Designing a nanobody against a SPOR domain-containing protein

The target is a SPOR domain-containing protein: MNRANETEVRWLSFRLRNGQSIGPEKLRAAWEQAAETRRCAVRREVLPGGLAVYSLYGPGFLISPQKAEESIRAFLIKEGYLFTMTHVVGKERSPT

The starting nanobody, numbered sequentially along its chain: EVQLVESGGGLVQPGGSLTLSCAASGFDFNVLLMAWYRQAPGKKRELVAGIFRGGSTFYDDSVKGRFTISRDNAKNSVYLQMNSLRAEDTAVYYCARFDYDGSDISPLVWGQGTLVTVSS

In silico complex, binder last:
Amino acid sequence: MNRANETEVRWLSFRLRNGQSIGPEKLRAAWEQAAETRRCAVRREVLPGGLAVYSLYGPGFLISPQKAEESIRAFLIKEGYLFTMTHVVGKERSPT
Amino acid sequence: EVQLVESGGGLVQPGGSLTLSCAASGFDFNVLLMAWYRQAPGKKRELVAGIFRGGSTFYDDSVKGRFTISRDNAKNSVYLQMNSLRAEDTAVYYCARFDYDGSDISPLVWGQGTLVTVSS
Repeated sequence: MNRANETEVRWLSFRLRNGQSIGPEKLRAAWEQAAETRRCAVRREVLPGGLAVYSLYGPGFLISPQKAEESIRAFLIKEGYLFTMTHVVGKERSPT
Repeated sequence: EVQLVESGGGLVQPGGSLTLSCAASGFDFNVLLMAWYRQAPGKKRELVAGIFRGGSTFYDDSVKGRFTISRDNAKNSVYLQMNSLRAEDTAVYYCARFDYDGSDISPLVWGQGTLVTVSS
């Protein structure tokens, strides 16, 4: 039995710079809109040195993964966040 | 190297319309997003609108319904159609290019700007 199929996939991760942070409710709402589903979860992890990494989880498929990524980038830019995407399904880059 | 040249600014009355153009040179595969920003005297440079390579758009709430961003890939140009202009739209408008393939999301290239003044 796989109850995790509603939010089993980590679709995107990003880090914020300059000590910025996003509240979990605000980020989840943006991700739900971007992914066009309410089956979403977000996770925030604070690494050594205070670096925040955010991960966006959803079901095993999205209507448009490319549009969802674009929508998250637009949200971050519009809100004035300084960010680096550290994971995109199929496009992950090493964080440095 | 990408260069961006804005044009089309000027003096316009409230309620009027104006079209800004941004000509890009050196355009390459890594362009994720083109955007317009504006900076009013004494204020921070702020986002106005953006358009992804694939055509998806987004807008600051203050300009939704009045401004339209578009692109012409054959001419390497981005446009901002501004309708129903208000005094608070007065600013220097800048074109900007983003590139995410290097894992950096800050705008990489700015133009020199074009002044829009909305005044009676």

Every structure and binding effect described here is a computer prediction, not a measurement.

Problem. The first mutant carries S103H in the binder's CDR3 loop, where serine makes a backbone hydrogen bond to target T84. What is the predicted consequence for binding?

Solution. None. The mutant does about as well as the starting design, which remains the parent, meaning the best design so far. Histidine only grazes target F83 and T84, and binder D61 loses its salt bridge to target K78. Neither that bridge nor the backbone bond seems decisive here.

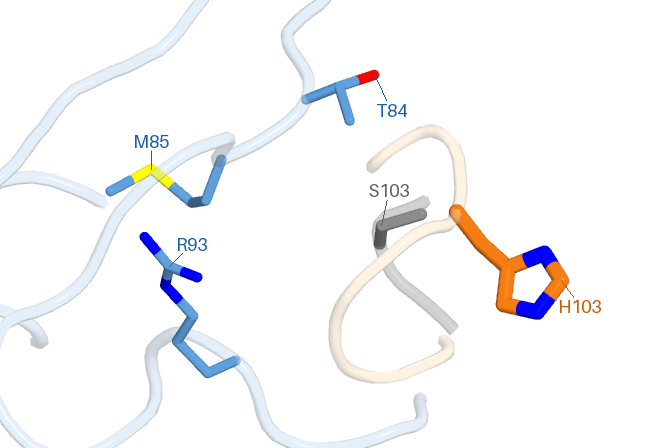
S103H beside target T84, M85 and R93, with the old side chain in gray, the new one in orange and target residues in blue. In every panel, a dashed line is a polar contact in that particular model; the text goes by what most predictions agree on, which may be fewer bonds.

Problem. Binder F52, in CDR2, rests against E70, R73 and A74 on a target helix. How would you characterise the effect of F52I?

Solution. Unfavourable: predicted binding suffers greatly. No reliable bound arrangement emerges, so there are no new contacts to inspect. A smaller, branched side chain probably cannot cover the helix as the flat ring does.

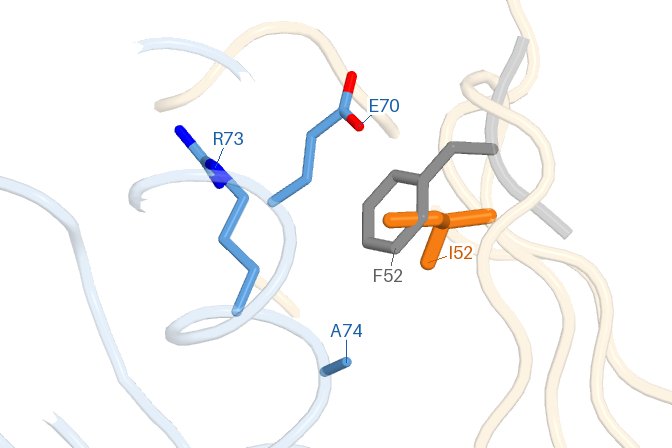
F52I with target E70, R73 and A74.

Problem. Binder D101, in CDR3, only brushes target R93. What happens to binding with D101V?

Solution. It is predicted to go down, and the mutant cannot be placed on the target with confidence. So faint a contact hardly explains the loss, though the negative charge may help near this arginine-rich surface.

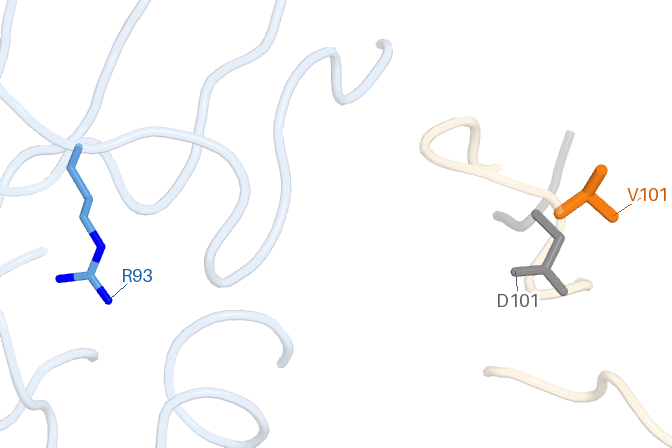
D101V with target R93.

Problem. F52Y adds a hydroxyl to the binder ring that lies against target E70, R73 and A74. Is this mutant worse at binding than the parent?

Solution. Yes, it is predicted to be far worse, with no dependable pose. Being aromatic is evidently not enough. The site may lack either room for the hydroxyl or a partner to replace the water it would shed.

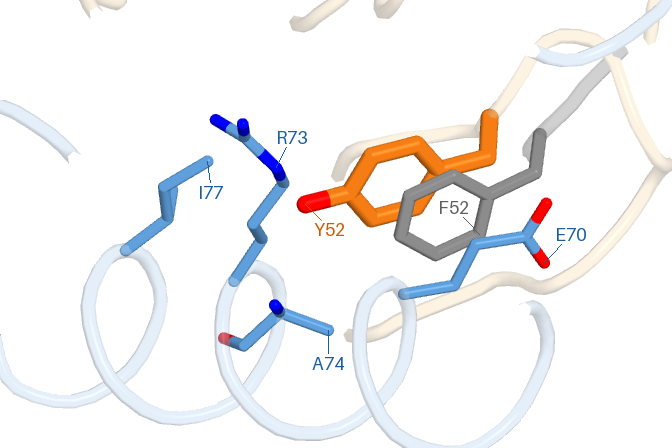
F52Y among target E70, R73, A74 and I77.

Problem. Binder F58, in CDR2, covers target A74. Is the F58S mutant a stronger binder?

Solution. No, it is predicted to be much weaker, and its placement is uncertain. Alanine's short side chain lets a large ring approach the helix closely, and a small, polar serine probably leaves that patch bare.

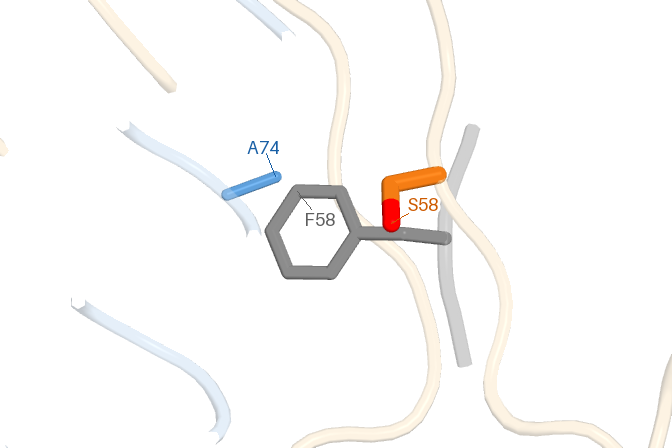
F58S with target A74.

Problem. Binder S56, in CDR2, hydrogen-bonds to target E70. Can S56T out-bind the parent?

Solution. Yes, it is predicted to. Threonine keeps the hydrogen bond, packs against E70 and also bonds to it through the backbone, as binder G54 now does. Meanwhile binder L47 leaves target I77 and K78, and binder R53 nears the like-charged target K91. The added methyl group may steady the loop around E70 enough to outweigh those costs. S56T is carried forward.

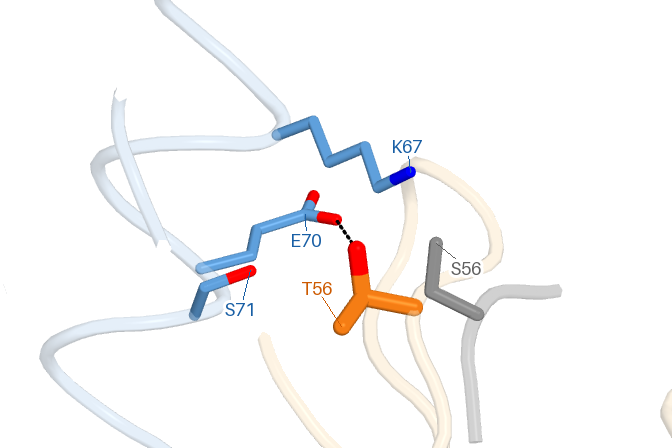
S56T with target K67, E70 and S71.

Problem. In this new parent, binder S103 has no lasting contact with the target. What verdict describes the predicted effect of S103R on binding?

Solution. Decline. Arginine merely skims target F83, T84 and M85, which does little to explain the result. Since histidine was tolerated in the earlier parent, a full positive charge near the target's arginines may be the difficulty.

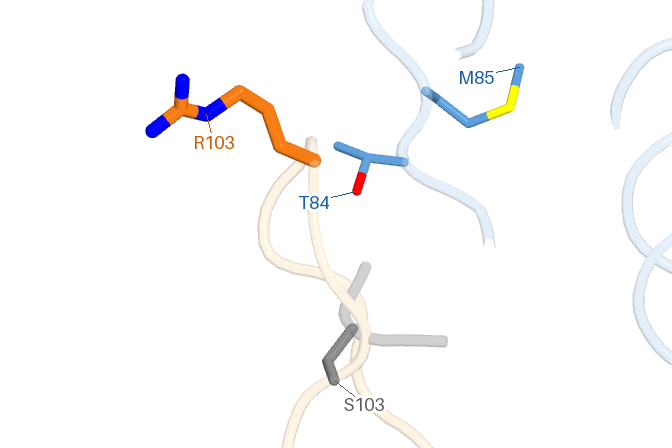
S103R near target T84 and M85, with the old binder laid onto the new pose.

Problem. Binder T56 holds target E70 through packing and through side-chain and backbone hydrogen bonds. How would you characterise the effect of T56K?

Solution. Unfavourable: computed binding falls sharply, and no convincing complex forms. Lysine might seem a natural partner for glutamate, but its long, flexible chain probably cannot reproduce the close fit of a short side chain bearing a hydroxyl.

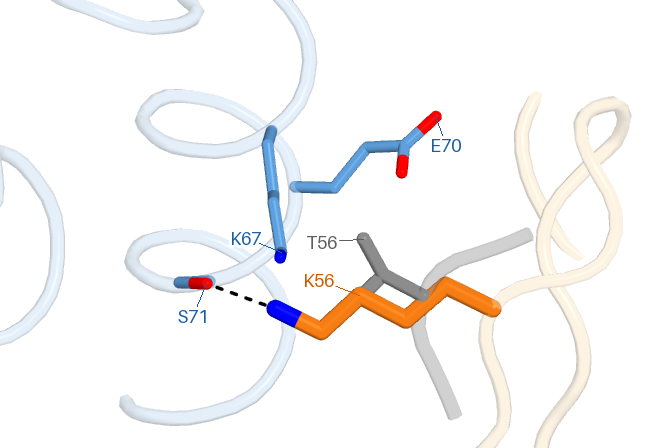
T56K with target K67, E70 and S71.

Problem. Binder I105, in CDR3, makes only light contact with target L82 and F83. What happens to binding with I105E?

Solution. It is predicted to rise a great deal. Glutamate forms a salt bridge with target R17, lies against L82 and F83, and hydrogen-bonds to the F83 backbone. Packing also appears between binder L47 and target K78, binder F98 and target I77, and binder D104 and target T84. The carboxylate likely anchors CDR3 through polar partners that isoleucine cannot use. I105E joins S56T in the parent.

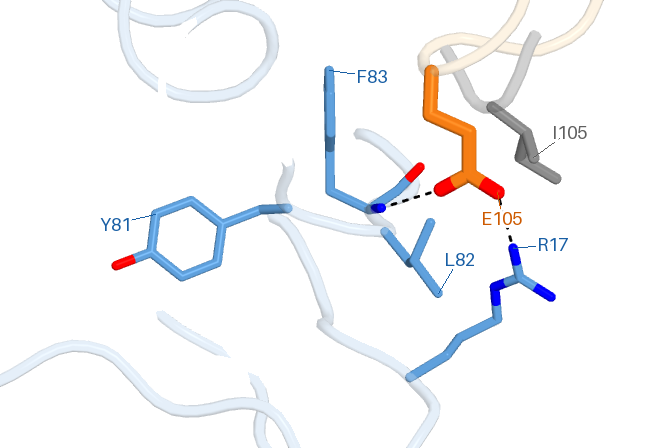
I105E with target R17, Y81, L82 and F83.

Problem. T56S restores the binder's original serine where threonine packs against and hydrogen-bonds to target E70. With E105 in place, is this mutant worse at binding than the parent?

Solution. Yes, it is predicted to be far worse. Serine still hydrogen-bonds to E70, but the packing there and the backbone bonds from binder positions 54 and 56 disappear. The pose shifts: binder L47 gains target I77, while binder D104 loses target R73 and F83. This suggests that threonine's methyl group helps seat the whole nanobody.

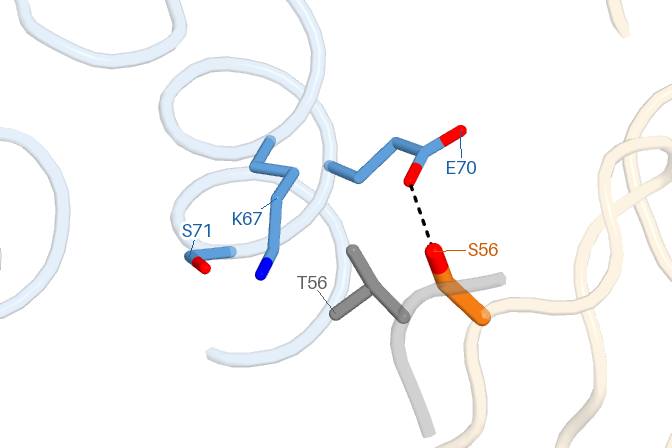
T56S with target K67, E70 and S71.

Problem. Binder F98, in CDR3, presses against target I77. Does F98L make a stronger binder?

Solution. No, the prediction is a much weaker one. Leucine keeps no consistent hold on the target, and the nanobody moves, parting binder L47 from target K78 and binder D104 from target R73 and F83. Leucine is hydrophobic too, but probably lacks the ring's reach and breadth.

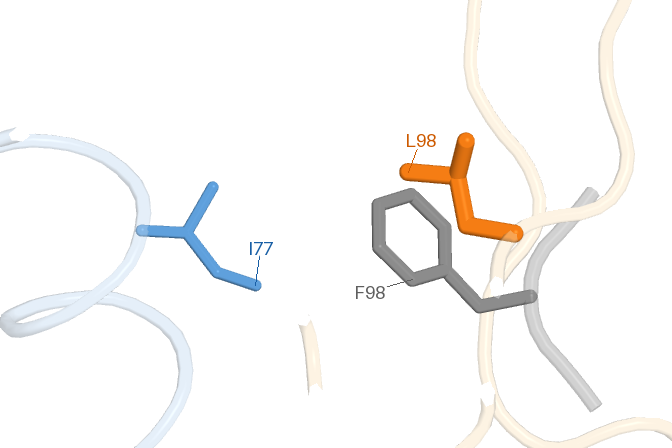
F98L with target I77.

Problem. Binder D104, in CDR3, forms salt bridges with target R73 and R93, lies along the strand at F83, T84 and M85, and hydrogen-bonds to the M85 backbone. Can D104S out-bind the parent?

Solution. No, it is predicted to fall far short. Serine retains only a glancing contact with target F83, and binder F98 comes away from target I77. Aspartate's charge appears to tie this loop to both helix and strand, which a neutral hydroxyl fails to do.

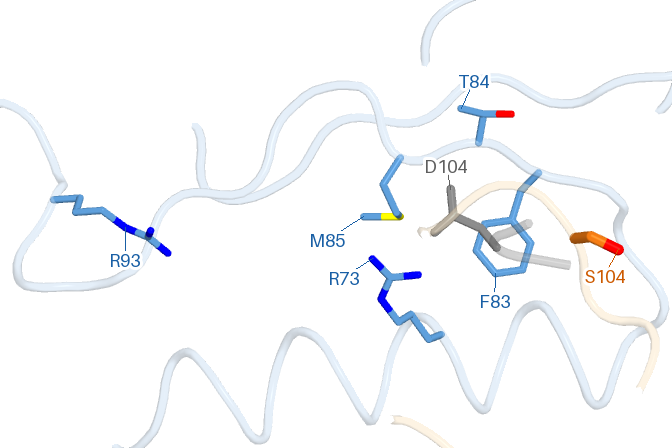
D104S with target R73, F83, T84, M85 and R93.

Problem. Binder G54, in CDR2, offers a backbone hydrogen bond to target E70. What does G54S do to predicted binding?

Solution. Decline. The drop is large, although serine makes its own hydrogen bond to E70 and binder L47 picks up target I77. Binder T56 loses its backbone bond and packing with E70, and binder D104 stops packing against target M85. A side chain here may distort a turn that relies on glycine's flexibility.

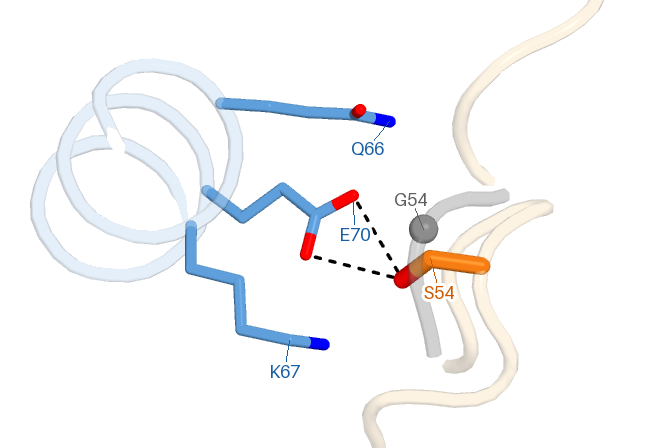
G54S with target Q66, K67 and E70.

Problem. Binder F58 now covers target I77 as well as A74. How would you characterise F58S in the parent carrying S56T and I105E?

Solution. Unfavourable: modelled binding again suffers badly, with no trustworthy pose. The polar contacts gained elsewhere apparently cannot replace this ring's hydrophobic cover of the helix.

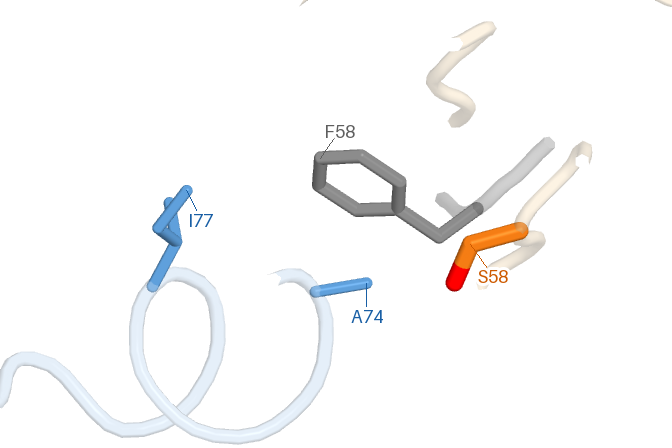
F58S with target A74 and I77.

Problem. F98M puts a flexible methionine in place of the binder ring that meets target I77. What happens to binding?

Solution. It is expected to drop steeply. Methionine finds no stable contact, and the pose changes. Binder Y100 gains a backbone hydrogen bond to target R73, but binder D104 loses its salt bridge to R73, its packing with F83 and its bond to the M85 backbone. Together with F98L, this swap suggests that the ring's shape helps position CDR3.

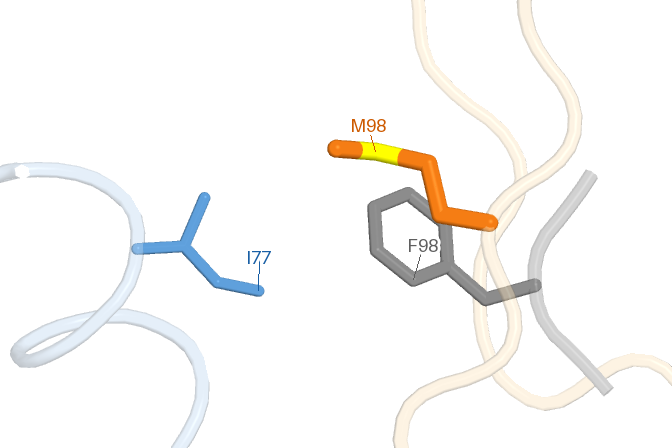
F98M with target I77.

Problem. G54A adds just a methyl group to the binder glycine whose backbone bonds to target E70. Is this mutant worse at binding than the parent?

Solution. Yes, far worse in the prediction. Alanine keeps the backbone bond and even packs against target Q66, so the local contacts do not explain it. Further away, binder L47 loses target K78, and binder D104 loses its packing with target F83 and T84. As with serine, a small change in the turn may alter how the rest of the binder sits.

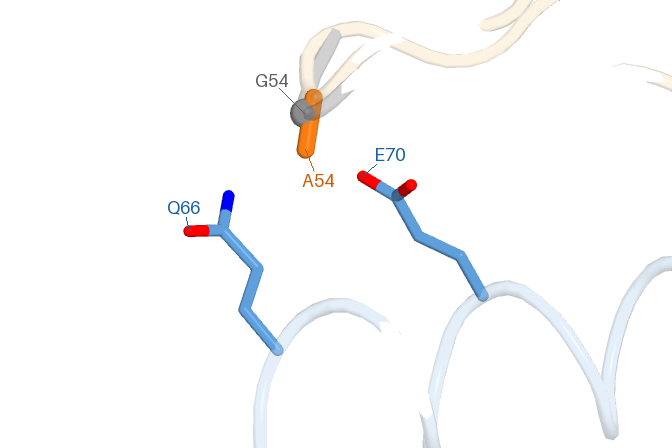
G54A with target Q66 and E70.

Problem. Binder E105 pairs with target R17, rests on L82 and F83, and hydrogen-bonds to the F83 backbone. Is E105L a stronger binder?

Solution. No, it is computed to be much weaker. Leucine only packs against R17. Binder F98 loses target I77, and binder D104 loses its packing with target T84 and its bond to the M85 backbone. Both leucine and isoleucine trail glutamate, which points to the carboxylate as the useful feature.

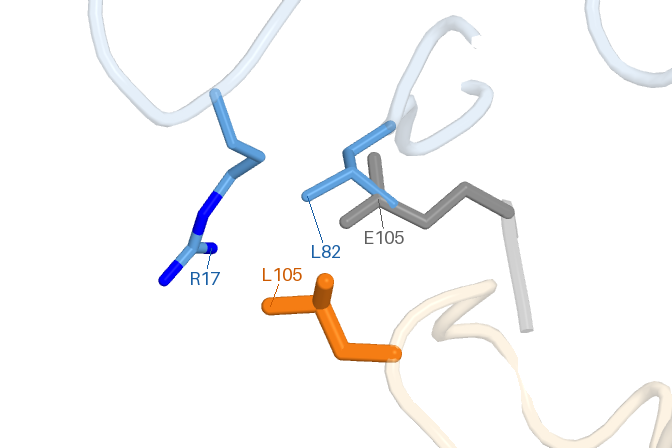
E105L near target R17 and L82, with the old binder laid onto the new pose.

Problem. Binder T56 still packs against and hydrogen-bonds to target E70. Can T56K out-bind the parent now that E105 is present?

Solution. No, its predicted binding falls far short, and again no reliable pose is found. The same result in both parents suggests that close fit at E70 matters more than opposite charge. Nearby target K67 may also repel the lysine.

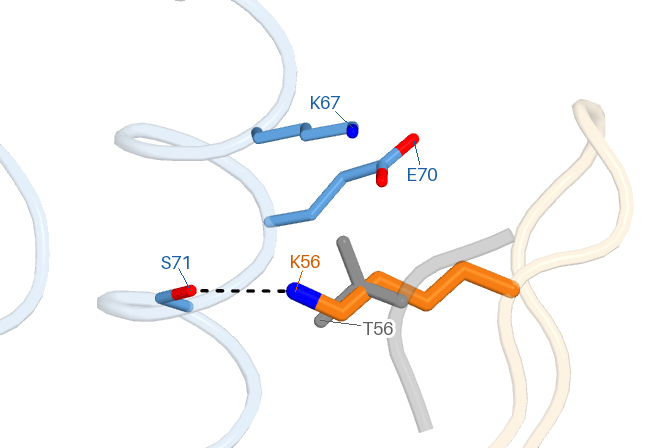
T56K beside target K67, E70 and S71.

Problem. F52D puts an aspartate where the binder's ring meets target E70, R73 and A74. What verdict sums up the predicted change in binding?

Solution. Decline. The loss is severe, and the bound arrangement is uncertain. Aspartate could in principle pair with R73, but it gives up the ring's surface and brings negative charge toward E70. With isoleucine and tyrosine also faring poorly, this site seems to suit a flat, wholly nonpolar ring.

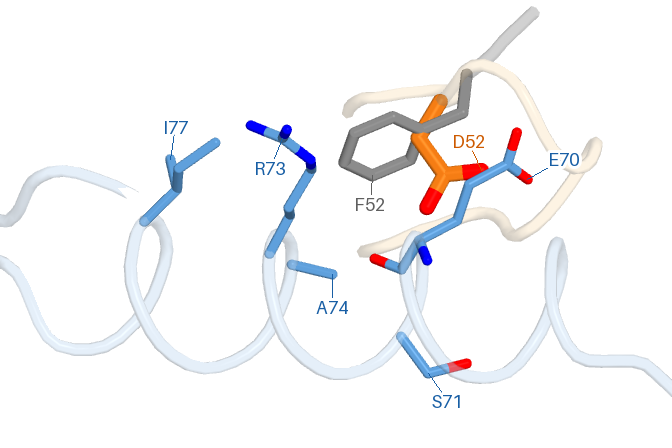
F52D near target E70, S71, R73, A74 and I77, with the mutant laid onto the parent's pose.

The best design overall carries S56T and I105E. It is predicted to bind far better than the starting nanobody, and its interface is modelled with confidence.

Its sequence is: EVQLVESGGGLVQPGGSLTLSCAASGFDFNVLLMAWYRQAPGKKRELVAGIFRGGTTFYDDSVKGRFTISRDNAKNSVYLQMNSLRAEDTAVYYCARFDYDGSDESPLVWGQGTLVTVSS

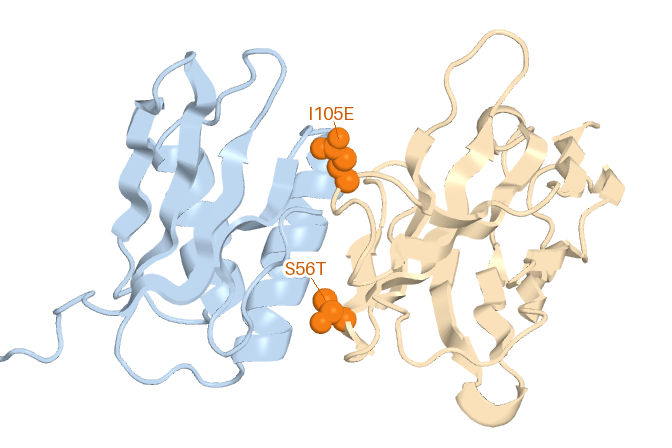
The whole final complex, with the target in pale blue, the binder in pale orange and the side chains from S56T and I105E as orange spheres.

Against this target, the predictions favour phenylalanine rings on the helix, flanked by well-placed polar groups. Binder F52 covers target E70, R73 and A74, binder F58 covers A74 and I77, and binder F98 meets I77. Around target E70, they favour glycine at binder position 54 and threonine at 56, which supplies both a hydroxyl and a methyl group. Along the target strand, they favour acidic side chains: binder D104 for target R73, R93 and the M85 backbone, and binder E105 for target R17 and the F83 backbone. Binder L32 also touches target R73, and binder L47, Y59 and D61 meet target K78, but no swap tests these positions.

The predictions argue against replacing the rings, even conservatively as in F52Y or F98L, against adding a side chain at binder position 54, and against serine or lysine at 56. They also disfavour arginine at 103 and the loss of an acidic side chain at 101, 104 or 105. A new local contact is no guarantee of better predicted binding, so judge each swap by whether CDR2 and CDR3 can both keep their hold on the target.